Biochemist: The target is ubiquitin from Halobacillus salinus: MYIQVTVDLKHYNQDEIDLRLSDHTTISRLIDLAFQVQEVANKPRDGGWVKIANKRIVCNGSDTLESGGVTSGDRIEIL

The starting nanobody, numbered sequentially, is: QVQLQESGGGLVQAGGSLRLSCAASGNTLSSYNMGWYRQAPGKEREFVAAISIGGSPPYADSVKGRFTISRDNAKNTVYLQMNSLKPEDTAVYYCASGNGKYWGQGTQVTVSS

Co-folded model of the target and the binder:
């Protein structure tokens, strides 16, 4: 199932982006894609974690979007 | 099913230290990312720290350098070492699975001046 999310890159001083991804995509791959699109040269801080801002839960890059409980319309803050 | 129980809270003077424990039962913690969250009176719950099998643990900016999360897989327990405590650290501290499915009942931490 494809879902649409907003990825918040404020900790990397870049504008947010919208992505449409399979919910089988890992959070690690979501981070990599967002960094590629917004030309962030750094590796993710702290081993690739995100905060699902509207749910106030933090998830690790090894989870899929689905297993992390991410659904369409969620806002994902890359930590 | 995972059941989580926090312990180690209490009253401590500013500058002091506490160690919180989160014991899990019903399933192994290695199946979940684990985290600490806190809620002060009149405020929304906020993220404190998280831990997985791999990678470096993330911390909230307000606690970096003072708090350390760790895991003992043999005891199926996650810890939060809190040093250099400040009155603004006063809150109920909750442990949770990484995806927020399972929550403990919380332990009160009170930091006095």
């Amino acid at each position: 199932m494809y879902i649409q999310v907003t990825v918040d890159l404020k900790h990397y001083n870049q504008d947010e982006i919208d992505l449409r991804l399979s919910d089988h995509t890992t959070i690690s791959r979501l981070i990599d894609l967002a960094f590629q699109v917004q030309e962030v040269a750094n590796k993710p801080r702290d081993g690739g974690w995100v905060k699902i801002a509207n749910k106030r839960i933090v998830c690790n890059g090894s989870d899929t979007l689905e297993s992390g409980g991410v659904t369409s319309g969620d806002r994902i803050e890359i930590l | 099913q995972v059941q989580l129980q926090e312990s180690g809270g209490g009253l401590v003077q500013a500058g002091g230290s506490l160690r919180l424990s989160c014991a899990a039962s019903g399933n192994t913690l290695s199946s979940y990312n684990m985290g600490w969250y806190r809620q002060a009176p009149g405020k929304e719950r906020e993220f404190v720290a998280a831990i997985s099998i791999g990678g470096s643990p993330p911390y909230a900016d307000s606690v970096k350098g003072r708090f350390t999360i760790s895991r003992d897989n043999a005891k199926n327990t996650v810890y939060l070492q809190m040093n250099s405590l400040k009155p603004e650290d006063t809150a109920v501290y909750y442990c949770a699975s990484g995806n927020g499915k399972y929550w403990g009942q919380g332990t009160q931490v009170t930091v006095s001046s």

Structural biologist: Every structure and outcome here comes from prediction rather than measurement.

Biochemist: Binder Asn33 rests on target Trp49 and hydrogen-bonds to Asp63. Ser56's backbone bonds to Trp49, and Asn99 grazes the target. Could Asn33His+Ser56Asn+Asn99Tyr cost the binder some grip?

Structural biologist: Yes, the predicted grip loosens sharply. His33 only brushes Trp49, although Asn56 gains contact with target Asp46 and Tyr99 bonds to Asp63. No single mutation can be blamed.

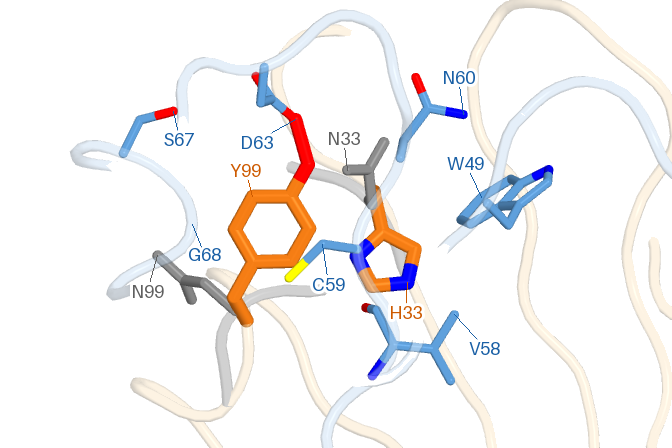
Asn99Tyr and Asn33His near target Trp49 and Asp63, with old side chains gray, new ones orange and target residues blue. These views use one predicted model apiece and draw its polar contacts as dashes; the text goes by what most predictions agree on, which may be fewer bonds.

Biochemist: Pro57, in CDR2, skims target Asp46. Would you expect Pro57Ser to help engagement?

Structural biologist: Yes, it should help, and it becomes the running best. Ser57 still only skims Asp46, but binder Ser56 now bonds to Asp46's backbone and, through its side chain, to Trp49, while Asn33 loses its hold. Removing proline may let the loop resettle.

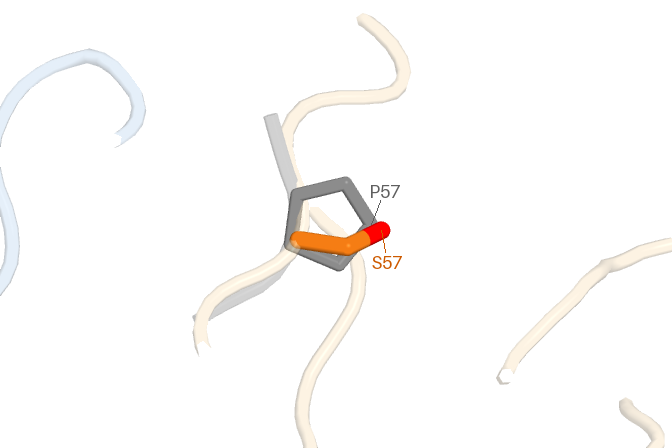
Pro57Ser, with no target residue close enough to draw.

Biochemist: Binder Ser52 lies against target Trp49. What is the net effect of Ser52Asp?

Structural biologist: A predicted loss. Asp52 keeps Trp49 and adds a hydrogen bond to target Asn60, so the contacts don't explain it. Perhaps partly burying a charge costs too much.

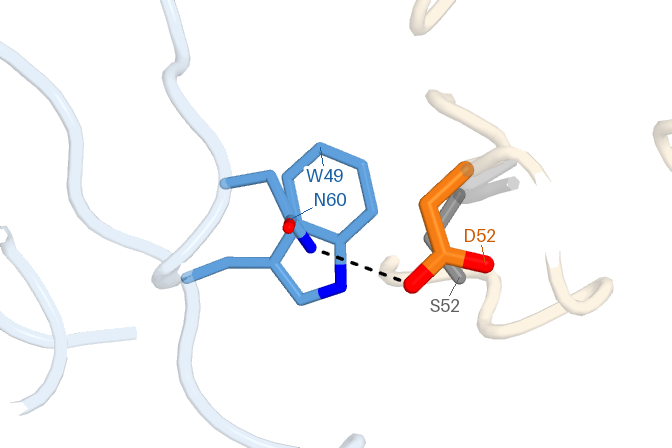
Ser52Asp beside target Trp49 and Asn60.

Biochemist: Binder Ala50 sits against target Trp49, Ile51 grazes it, and Ser56 bonds to it and Asp46. Could Ala50Tyr+Ile51Ser+Ser56Leu weaken the grip?

Structural biologist: Yes, the predicted grip is far weaker, with no reliable docking arrangement. Tyrosine may crowd Trp49, and leucine lacks serine's hydroxyl, but their effects are entangled.

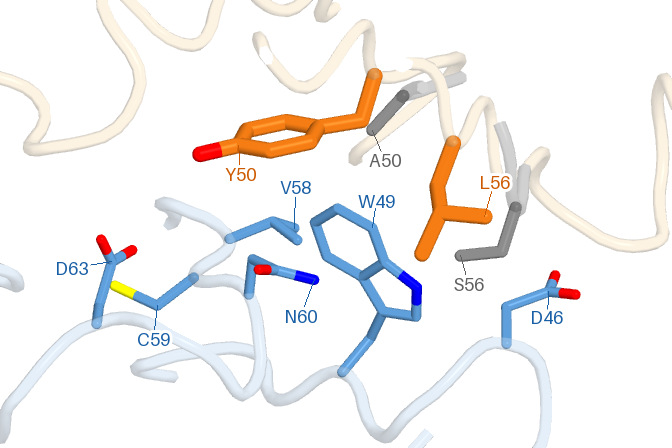
Ala50Tyr and Ser56Leu with target Asp46, Trp49 and Asn60.

Biochemist: In CDR3, Gly98 and Gly100 brush target Ile57. Would changing them and Ala50, in Ala50Met+Gly98Trp+Gly100Tyr, help engagement?

Structural biologist: No, it should hinder it badly, and the binder's placement becomes uncertain. Three small residues grow at once, plausibly beyond the available room.

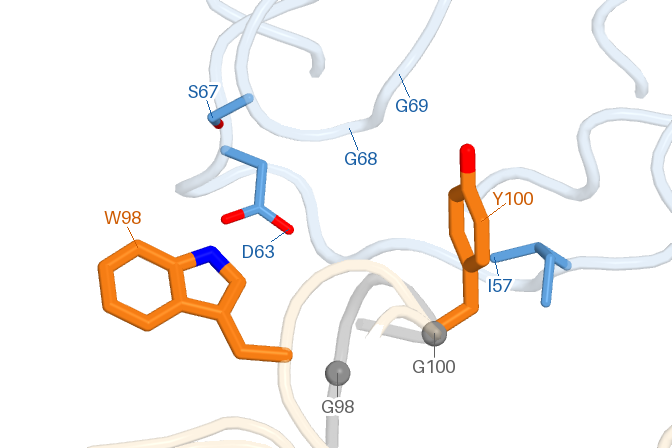
Gly98Trp and Gly100Tyr, laid onto the earlier design's pose, near target Ile57, Asp63 and Ser67.

Biochemist: Binder Gly98 also skims target Val58 and Cys59. What is the net effect of Gly98Met alone?

Structural biologist: A net loss in modelled binding. Met98 finds no lasting contact, so its greasy side chain apparently earns nothing.

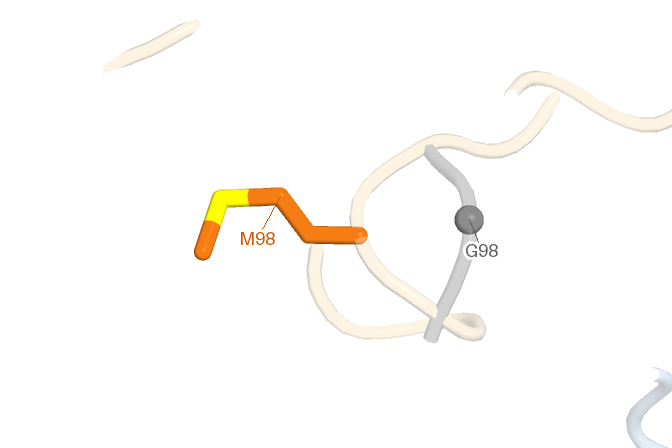
Gly98Met, with the old binder laid onto the new pose and no target residue close enough to draw.

Biochemist: Could Ala50Leu alone, against target Trp49, cost some grip?

Structural biologist: Yes, a great deal in the prediction, which yields no convincing complex. The space beside Trp49 seems to fit little more than a methyl group. That could also account for the tyrosine and methionine mutants at this position.

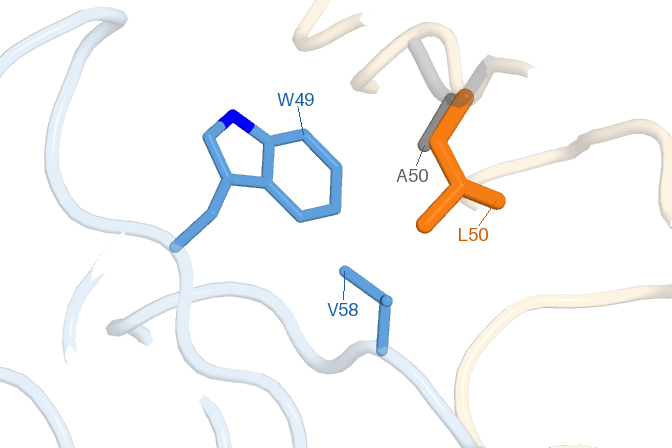
Ala50Leu beside target Trp49 and Val58.

Biochemist: Binder Ser56 bonds to target Asp46 and Trp49, Gly98 grazes Ile57, and Asn99 bonds to Ser67's backbone. Would you expect Ser56Leu+Gly98Phe+Asn99Phe to help?

Structural biologist: No, it should hinder engagement severely, and no dependable pose emerges. Losing polar side chains and adding bulk could both contribute.

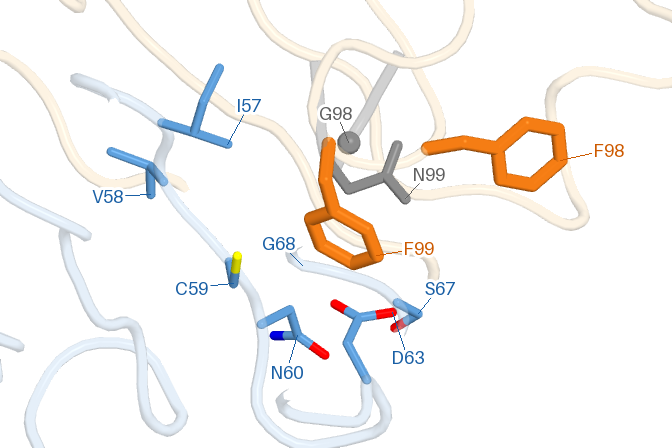
Asn99Phe and Gly98Phe near target Ile57, Asp63 and Ser67.

Biochemist: Binder Ser57 only skims target Asp46. What does Ser57Ala do overall?

Structural biologist: No net effect is predicted, so serine stays. Alanine skims Asp46 too, suggesting the earlier gain comes from removing proline rather than adding a hydroxyl.

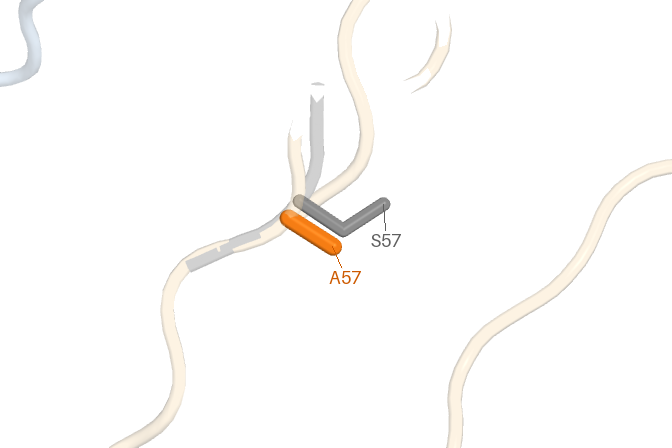
Ser57Ala, with no target residue near enough to show.

Biochemist: Binder Ile51 brushes target Trp49, and both CDR3 glycines brush Ile57. Could Ile51Tyr+Gly98Leu+Gly100Met loosen the grip?

Structural biologist: Yes, the computed grip loosens greatly, leaving the pose unresolved. Crowding or distorted loops are possible, but I can't single out one mutation.

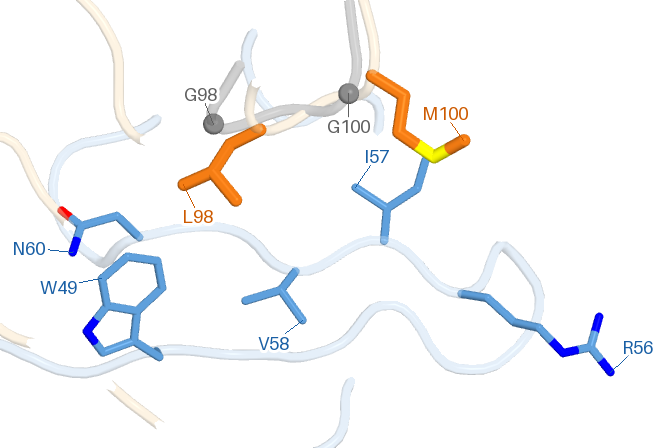
Gly98Leu and Gly100Met with target Arg56, Ile57 and Val58.

Biochemist: Binder Pro58 rests on target Asp46 and Trp49. Would Pro58Val help engagement?

Structural biologist: Yes, it should, and this is the new running best. Valine keeps both contacts and reaches target Leu79, though binder Ser56 loses its hydrogen bonds. A branched hydrophobic side chain may suit this nonpolar patch better.

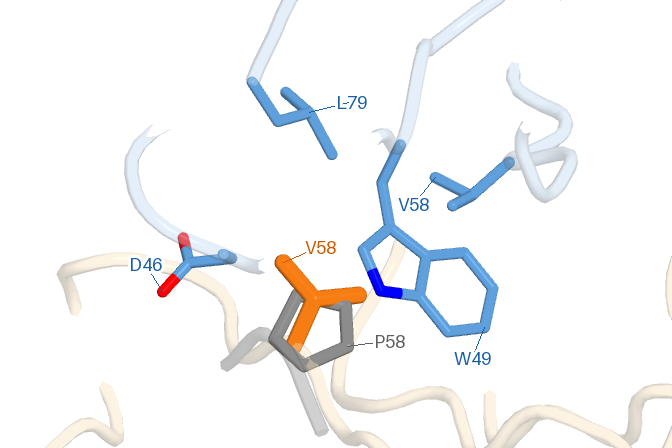
Pro58Val among target Asp46, Trp49 and Leu79.

Biochemist: Thr28, in CDR1, has no stable contact. What is the net effect of Thr28Ser?

Structural biologist: Essentially none in the prediction, so threonine stays. Ser28 is equally uninvolved. Binder Val58 loses target Leu79 here, so that contact may be marginal.

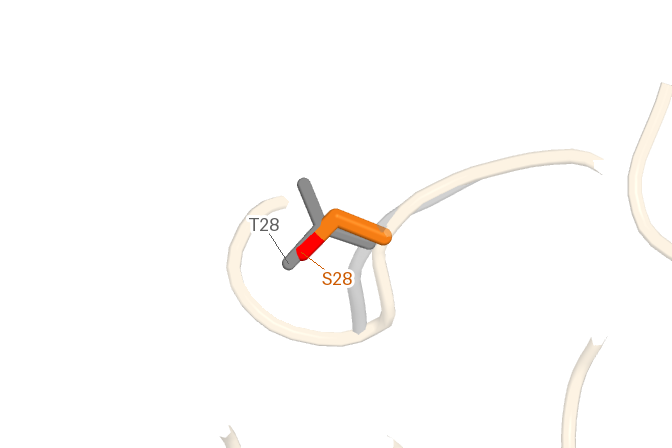
Thr28Ser, with no target residue within drawing range.

Biochemist: Binder Asn33 now only grazes target Asn60, Ser62 and Asp63, while Gly54 and Gly98 hold nothing steadily. Could Asn33Tyr+Gly54Arg+Gly98Asn cost some grip?

Structural biologist: No, the predicted grip tightens, and all three carry forward. Tyr33 lies against target Trp49, Cys59, Asn60 and Asp63, hydrogen-bonding to Asp63 and Asn60's backbone. Arg54 meets target Asp46, binder Ser52 and Ser56 bond to that aspartate, and Asn98 just brushes target Val58. Tyrosine's ring and hydroxyl seem suited to this mixed surface, and arginine to the acid, but the credit can't be divided.

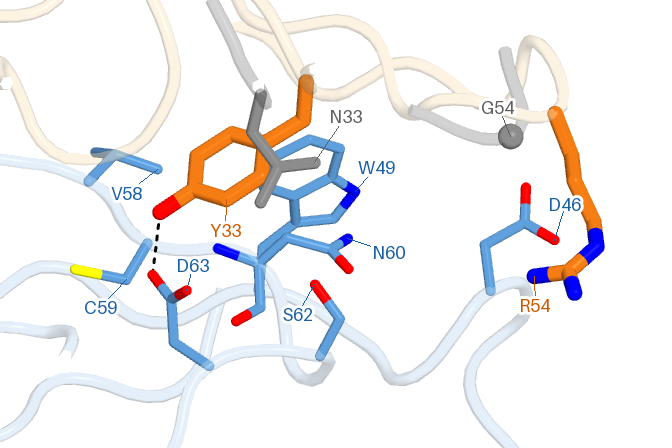
Asn33Tyr and Gly54Arg with target Asp46, Trp49, Asn60 and Asp63.

Biochemist: Binder Asn99 bonds to the backbone of target Ser67 and Gly68. Would you expect Asn99Asp to help?

Structural biologist: No, it should hinder engagement greatly. Those bonds vanish, as does binder Arg45's bond to target Arg56's backbone. Aspartate lacks the amide's hydrogen-bond donor and sits near target Asp63, which probably repels it.

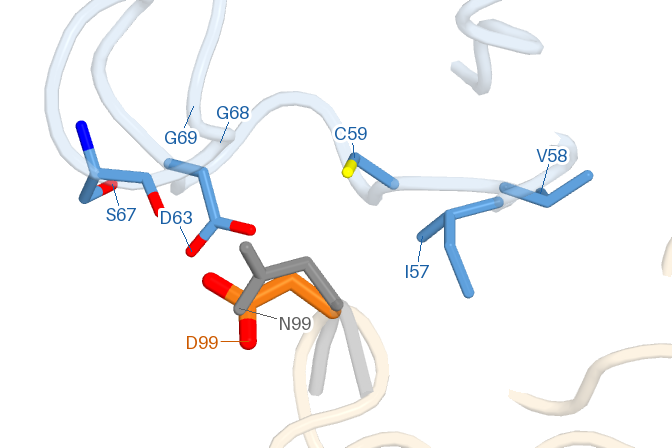
Asn99Asp near target Asp63, Ser67 and Gly68.

Biochemist: Binder Ser56 bonds to target Asp46 through both backbone and side chain. What is the net effect of Ser56Arg?

Structural biologist: A predicted loss, despite the complementary charge. The new arginine only grazes Asp46 and Trp49, and binder Ser52 and Arg54 let go of Asp46 too. It is probably too long for this compact network.

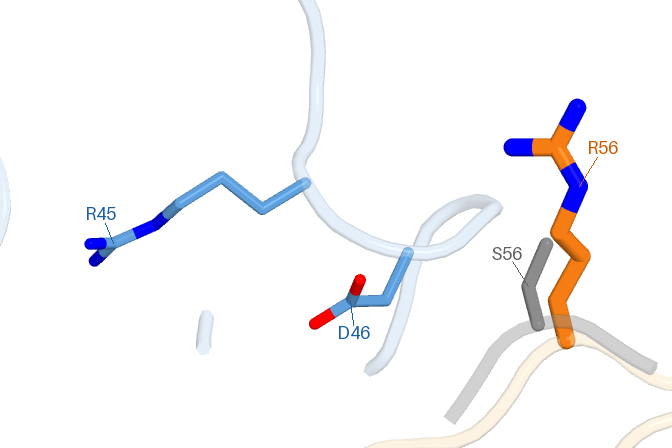
Ser56Arg near target Arg45 and Asp46.

Biochemist: Binder Tyr33 spans target Trp49, Cys59, Asn60 and Asp63. Could Tyr33Pro cost some grip?

Structural biologist: Yes, the modelled grip loosens drastically, and the binder docks differently, with Pro33 against target Pro44, Trp49 and Leu79. Losing the aromatic ring and hydroxyl likely removes an anchor, though proline may also distort the backbone.

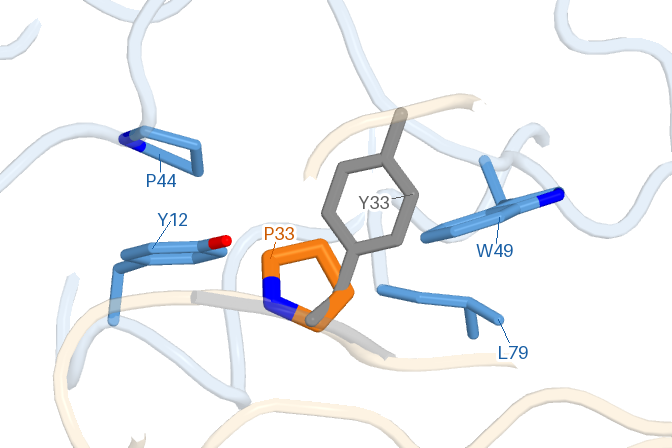
Tyr33Pro, with the old binder laid onto the new pose, near target Pro44, Trp49 and Leu79.

Biochemist: Which design is best overall?

Structural biologist: The one carrying Asn33Tyr+Gly54Arg+Pro57Ser+Pro58Val+Gly98Asn, predicted to bind far better than the start, with a confidently modelled interface: QVQLQESGGGLVQAGGSLRLSCAASGNTLSSYYMGWYRQAPGKEREFVAAISIRGSSVYADSVKGRFTISRDNAKNTVYLQMNSLKPEDTAVYYCASNNGKYWGQGTQVTVSS

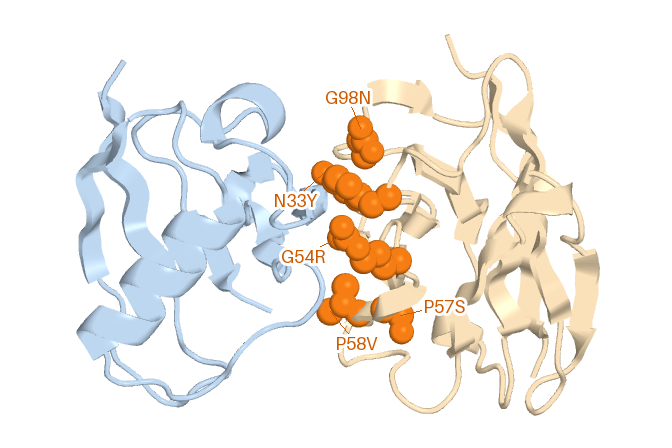
The final complex, with the target pale blue, the binder pale orange and side chains differing from the start as orange spheres.

Biochemist: What does this target want from a binder?

Structural biologist: The predictions favor surrounding target Trp49 with a tyrosine at binder position 33, a tiny Ala50, a small neutral Ser52 and a hydrophobic Val58. Target Asp46 suits short hydrogen bonders at 52 and 56, with Arg54 alongside. Position 57 does better with serine or alanine than proline, and 99 favors a neutral amide facing the backbone of target Ser67 and Gly68.

The framework contributes too, though it is never varied. Binder Tyr37, Phe47 and Trp103 cover target Ile57 and Val58, Glu44 forms a salt bridge with target Arg56, and binder Arg45 bonds to the nearby backbone.

The predictions argue against bulk at 50, aspartate at 52 or 99, arginine at 56, proline at 33 and large hydrophobic residues in CDR3, though that last evidence comes mostly from combined mutations.